Engineer: The site on this Porphyromonas protein, a putative Se/S carrier protein-like domain-containing protein, mixes greasy side chains with charges and exposed backbone. How does a 70-residue minibinder cover such a surface without stranding polar groups away from water?

The target is: MYSDSALILFSSTRLFIRALTLCESARLSVRALSVPDAITSGCGMCLGLTQDAIDPACQLLQEGGIAGRLFSTHPYKLIKQWN

The starting binder is: SEADEEIELLRELVERAERGSDESDRRAVANAGQIIGNLLRNMGLSPRQRREVESLSRRLRRPARRLAAQ

Backbone model:
Amino acid sequence: MYSDSALILFSSTRLFIRALTLCESARLSVRALSVPDAITSGCGMCLGLTQDAIDPACQLLQEGGIAGRLFSTHPYKLIKQWN
Amino acid sequence: SEADEEIELLRELVERAERGSDESDRRAVANAGQIIGNLLRNMGLSPRQRREVESLSRRLRRPARRLAAQ
Repeated sequence: MYSDSALILFSSTRLFIRALTLCESARLSVRALSVPDAITSGCGMCLGLTQDAIDPACQLLQEGGIAGRLFSTHPYKLIKQWN
Repeated sequence: SEADEEIELLRELVERAERGSDESDRRAVANAGQIIGNLLRNMGLSPRQRREVESLSRRLRRPARRLAAQ
């Protein structure tokens, strides 16, 4: 019954797959989730993150060249994005 | 196709879940379940793709029951 503190959205399924694989390899606790209806995305899946995973995941994906968009939850707001 | 790429990831997660590691197994089962849902609800699967997803879903049952019994 945990609510994720943040989501990372991707413009393609390939980026999502790379991101999930990389985060799991780094042993970050991330969840695969369907993108909420309230957010427009090019991919139907996103990563769900607890508060303590946000900075490590964003850094790992940026260093890995995996473009993403970080959203808060409650409410859903774009926080930052990287290429 | 994007559906084929998601199905490949699903296959890898199901195989990981079947090997039976502890926390990695629990995360793999949860992530596989979410991907199955996305594929069936959102991805317009061909009959072949649907059959494969349904087969993988059936394979996930044993690992899922194992974790539920803990």

Analyst: We can compare mutants with the current lead, initially that binder. All structures and outcomes here are computed predictions about the interface, not measurements.

Engineer: Binder Asn38, on helix 2, rests against target Met45. Should I expect N38F to leave binding intact, or change it?

Analyst: Leave it about intact, by prediction, so the lead stays. The pose shifts, and Phe38 meets target Thr13, Arg14 and Ile17, perhaps trading one patch for another.

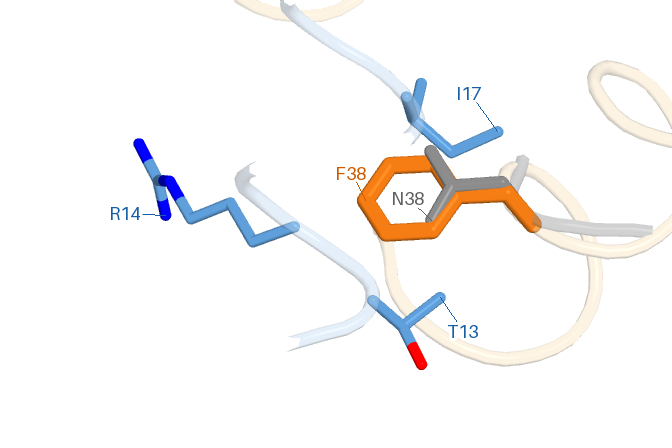
N38F near target Thr13, Arg14 and Ile17, with the old binder laid onto the new pose, the old side chain gray, the new orange and target residues blue. In every panel, a dashed line is a polar contact in that particular model; some don't hold up in repeat predictions, and the text doesn't count them.

Engineer: Binder Leu9 touches target Ile17, binder Asn38 touches target Met45, and binder Asn42 has no steady partner. What would you expect L9F, N38F and N42K to do to binding?

Analyst: Probably strengthen it, and this becomes the current lead. Phe9 spans target Ile17 and Leu20, Phe38 covers target Gly44 and Met45, and Lys42 forms a salt bridge with target Asp37. Both nonpolar burial and charge pairing may help, but their shares cannot be separated.

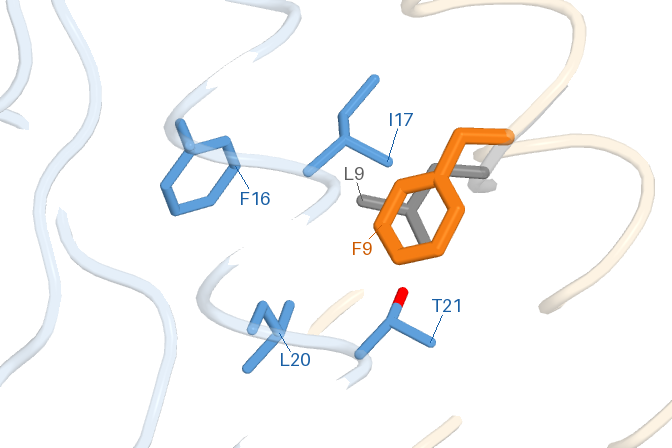
L9F near target Phe16, Ile17, Leu20 and Thr21.

Engineer: Binder Asn31 hydrogen-bonds to the target's Glu24 and Ala32 backbone, and both it and binder Gln34 lie against that alanine. Quick check on N31M with Q34N: gain, loss, or wash?

Analyst: A predicted loss. The binder sits differently, with Met31 on target Thr13 and Ile17, and Asn34 on target Met45. Methionine cannot reproduce the amide's hydrogen bonds, which may help set the pose.

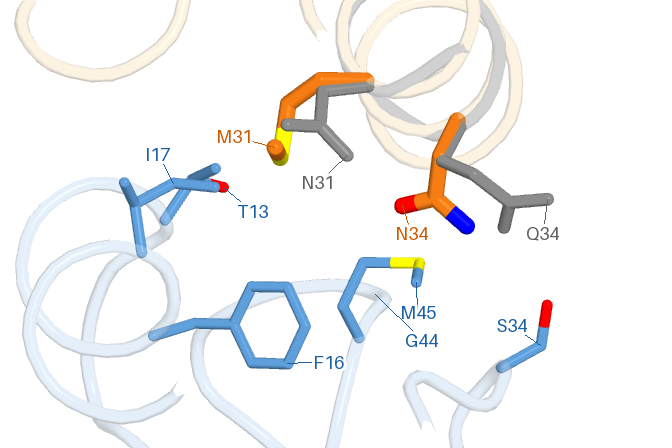
N31M and Q34N near target Thr13, Ile17 and Met45, with the old binder laid onto the new pose.

Engineer: How would you characterise the impact of Q34I alone, at that contact with target Ala32?

Analyst: The modelled bound state is destabilised. Ile34 reaches target Ala32 and Leu33, but binder Arg16 loses its salt bridge to target Glu24, and binder Asn31 its packing against target Ala32. The branched side chain may disturb the neighbouring fit.

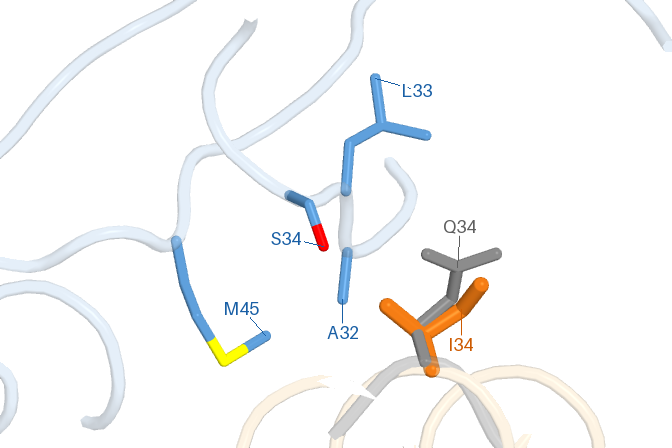
Q34I near target Ala32, Leu33, Ser34 and Met45.

Engineer: Binder Phe38 covers target Gly44 and Met45. Say what F38Q does to the interaction.

Analyst: It is predicted to loosen it greatly, leaving no reliable placement for the binder. Glutamine apparently cannot replace the ring in this lead, though there are no contacts to show why.

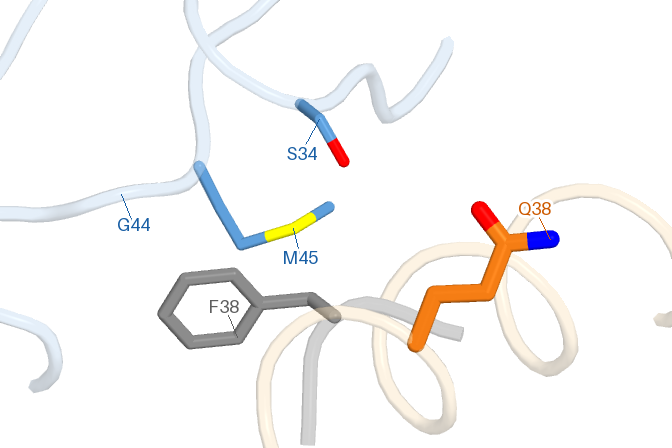
F38Q laid onto the earlier pose, near target Ser34, Gly44 and Met45.

Engineer: Binder Glu2 and Glu6 touch target Thr13, Glu2 with a hydrogen bond, and binder Phe38 covers target Gly44 and Met45. Should E2D, E6L and F38N leave binding intact, or change it?

Analyst: Change it, much for the worse, in the prediction. No dependable pose emerges, and the blame cannot be pinned on one substitution.

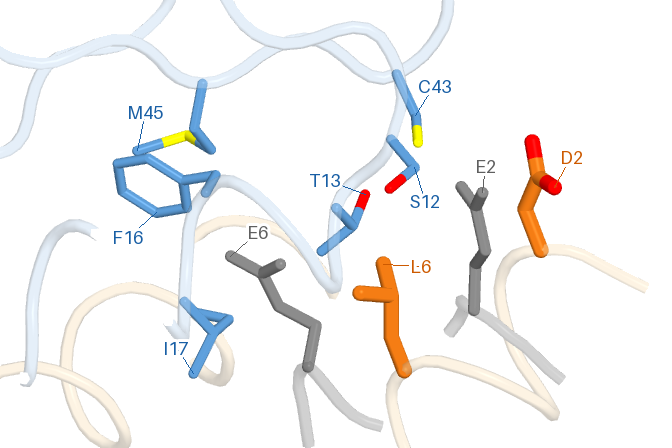
E6L and E2D near target Thr13, Phe16, Ile17 and Met45.

Engineer: Binder Glu5 pairs with target Arg14, while binder Ile35 only grazes target Met45. What would you expect E5G with I35L to do to binding strength?

Analyst: I would expect it to weaken sharply. Gly5 has no steady partner, Leu35 meets target Ile17, and the pose shifts, separating binder Glu2 from target Thr13. Glycine removes a salt bridge and may destabilise helix 1, though Leu35 could also contribute.

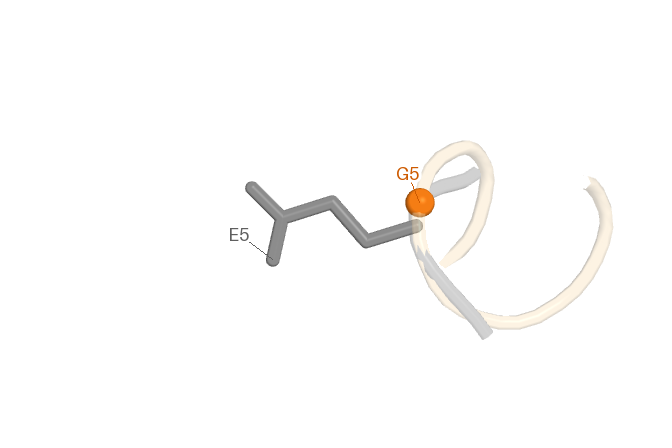
E5G, with the old binder laid onto the new pose and no target residue close enough to draw.

Engineer: The binder's Glu2, Phe9 and Arg16 respectively meet the target's Thr13, its Ile17 and Leu20, and its Glu24. E2K, F9N and R16K together: gain, loss, or wash?

Analyst: A large predicted loss, with no trustworthy pose. Stripping the ring from a greasy patch is one plausible cause, but the other substitutions confound it.

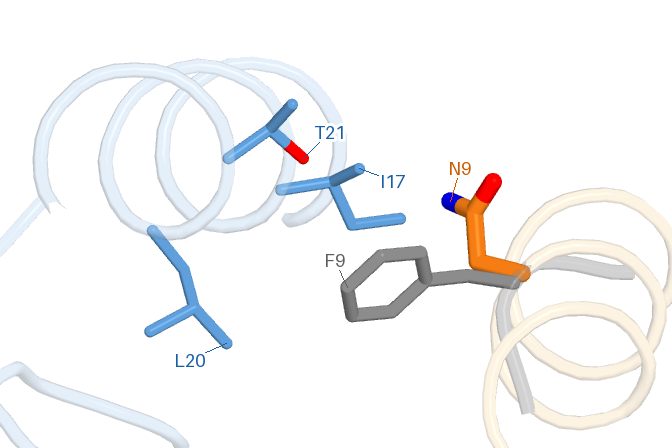
F9N laid onto the earlier pose, near target Ile17, Leu20 and Thr21.

Engineer: Binder Glu6 leans on target Thr13. How does E6L by itself affect the bound state?

Analyst: The computed bound state is greatly stabilised, making this the current lead. Leu6 contacts target Thr13, Phe16 and Ile17. Binder Asn31 gains target Leu20, although binder Arg16 loses its bridge to target Glu24. Leucine probably suits this largely nonpolar patch, where a carboxylate is costly to bury. Its earlier companions, E2D and F38N, apparently masked the benefit.

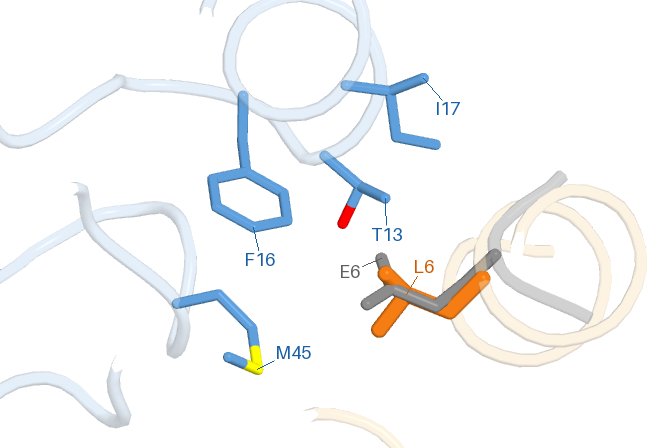
E6L near target Thr13, Phe16, Ile17 and Met45.

Engineer: Binder Glu2 touches and hydrogen-bonds to target Thr13. Say what E2Q does to the interaction.

Analyst: Nothing notable; the predicted interaction holds, and the lead stays. Gln2 keeps both contacts, suggesting they need no charge.

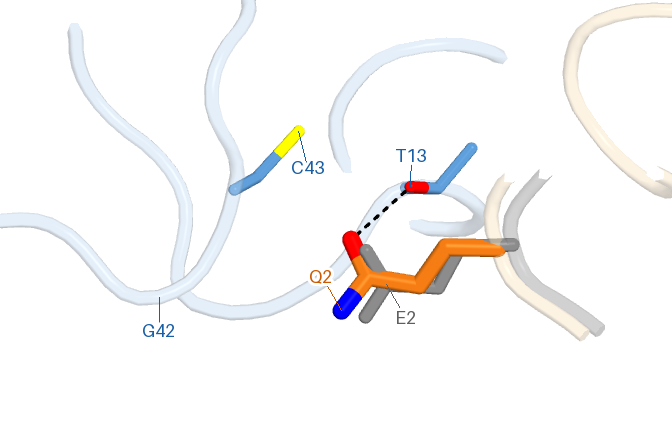
E2Q near target Thr13, Gly42 and Cys43.

Engineer: So binder Glu2 remains on target Thr13, while binder Asp25 has no steady target contact. Should I expect E2Q with D25A to change binding?

Analyst: Yes, for the better by prediction, and both enter the current lead. Gln2 only brushes target Thr13, Gly42 and Cys43, Ala25 has no steady partner, and binder Leu6 gains target Met45. Since E2Q alone is neutral, D25A or the combination seems responsible, but the contacts do not clearly explain how.

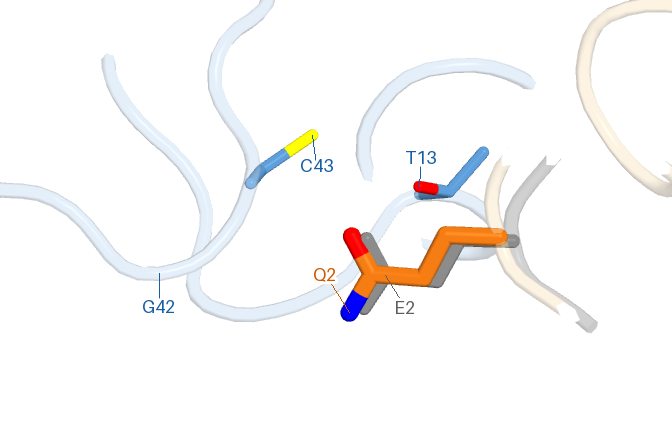
E2Q in the double mutant, near target Thr13, Gly42 and Cys43.

Engineer: Binder Leu6 now sits against target Thr13, Phe16 and Met45. What would you expect L6Y to do to binding, if anything?

Analyst: Probably nothing, so Leu6 stays. Tyr6 meets the same residues, suggesting that the patch accepts a ring too.

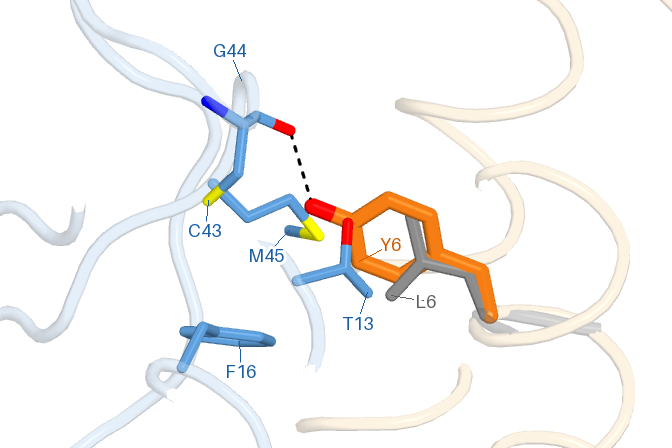
L6Y near target Thr13, Phe16 and Met45.

Engineer: Binder Phe38 still covers target Gly44 and Met45. Quick check on F38N: gain, loss, or wash?

Analyst: A predicted wash, and Phe38 stays. Asn38 touches target Met45 and hydrogen-bonds to the target's Ser34 and Gly44 backbone, plausibly compensating for the ring. Glutamine's poor showing could reflect its extra length or the different lead, which lacks Leu6.

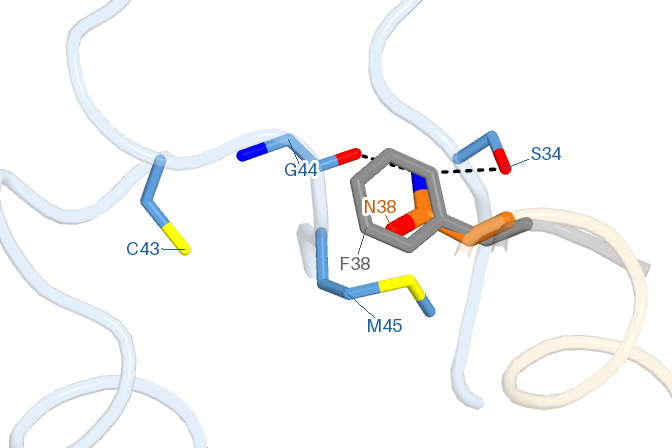
F38N near target Ser34, Cys43, Gly44 and Met45.

Engineer: Binder Phe9 spans target Ile17 and Leu20. How would you characterise the impact of F9Q?

Analyst: The modelled bound state is destabilised. Gln9 keeps target Ile17, but neither it nor binder Asn31 reaches target Leu20. The broad nonpolar ring probably covers this helix face better.

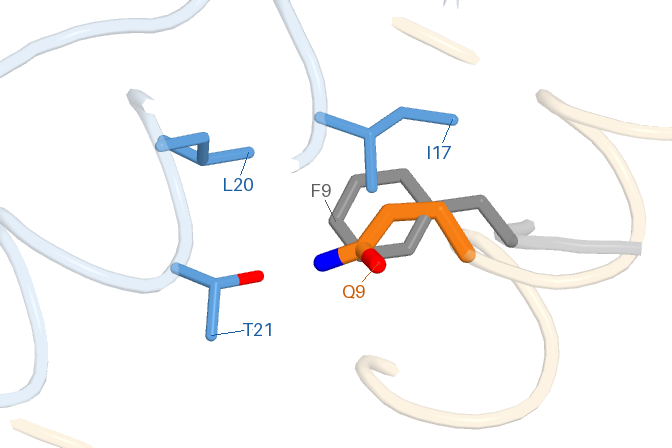
F9Q near target Ile17, Leu20 and Thr21.

Engineer: Binder Leu6 touches target Thr13, Phe16 and Met45. Binder Arg27 and Asn31 both engage target Glu24, and bond to the target backbone at Val30 and Ala32 respectively. Say what L6I, R27W and N31A do to the interaction.

Analyst: They loosen it greatly, in the prediction. Ile6 retains only target Thr13, Trp27 lies on target Leu20 and Glu24, and Ala31 has no steady contact. Dismantling the polar network probably hurts, as may the reduced packing at binder position 6.

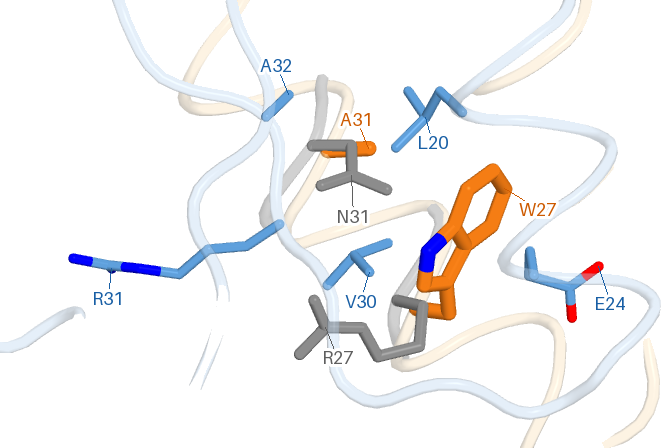
R27W and N31A near target Leu20, Glu24, Val30 and Ala32.

Engineer: Binder Gly20 sits in a loop without a steady target contact. Should G20N leave binding intact, or change it?

Analyst: Leave it about intact, as computed, and the lead stays. Asn20 finds no partner either, which probably explains it.

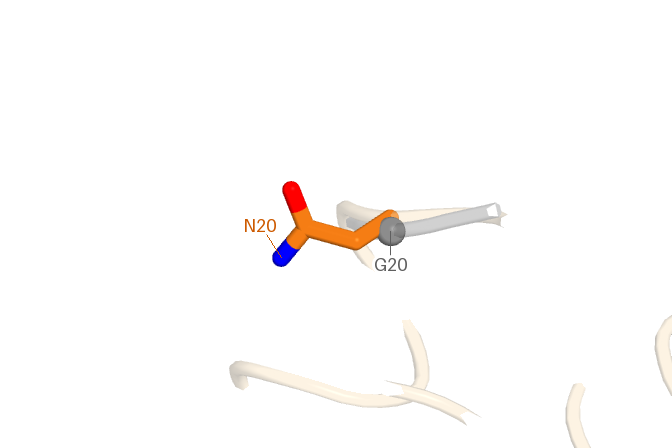
G20N, with no target residue close enough to draw.

Engineer: Binder Gln2 grazes target Thr13, Gly42 and Cys43; binder Asn31 engages target Leu20, Glu24 and Ala32; binder Phe38 covers target Gly44 and Met45. What would you expect Q2Y, N31Q and F38L to do to binding?

Analyst: Probably weaken it severely, as no credible pose is predicted. Lengthening Asn31 might misplace its hydrogen bonds, but this mutant does not isolate that effect.

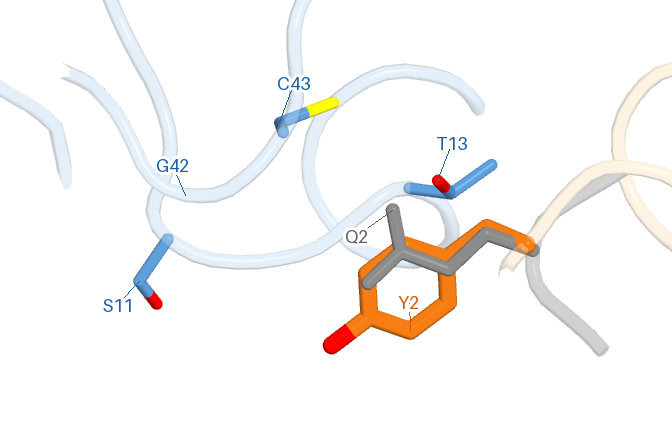
Q2Y laid onto the earlier pose, near target Ser11, Thr13, Gly42 and Cys43.

Engineer: Which design ranks highest overall?

Analyst: The one carrying E2Q, E6L, L9F, D25A, N38F and N42K, predicted to bind far better than the start.

Its sequence is: SQADELIEFLRELVERAERGSDESARRAVANAGQIIGFLLRKMGLSPRQRREVESLSRRLRRPARRLAAQ

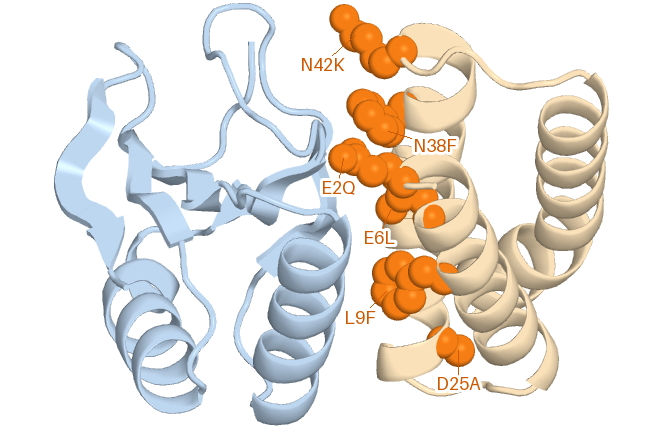
The whole final complex, with the target pale blue, the binder pale orange and side chains that differ from the start as orange spheres.

Engineer: What does this target want from a binder?

Analyst: On binder helix 1, the predictions favor hydrophobic coverage: leucine or tyrosine at position 6 against target Thr13, Phe16 and Met45, and phenylalanine at 9 across target Ile17 and Leu20. Beside them, binder Glu5 pairs with target Arg14.

On helix 2, they favor keeping binder Arg27 and Asn31 for the target's Glu24 and exposed backbone, Gln34 against target Ala32, and Lys42 opposite target Asp37. Binder position 38 takes phenylalanine over target Gly44 and Met45 or, in the best design, a hydrogen-bonding asparagine.

They disfavor glutamate at binder position 6, glutamine at 9 or 38, and isoleucine at 34. Mutants replacing binder Glu5, Arg27 or Asn31 also fare worse, though always with other substitutions aboard. Overall, the predictions favor covering the greasy patches while preserving the polar partners around them.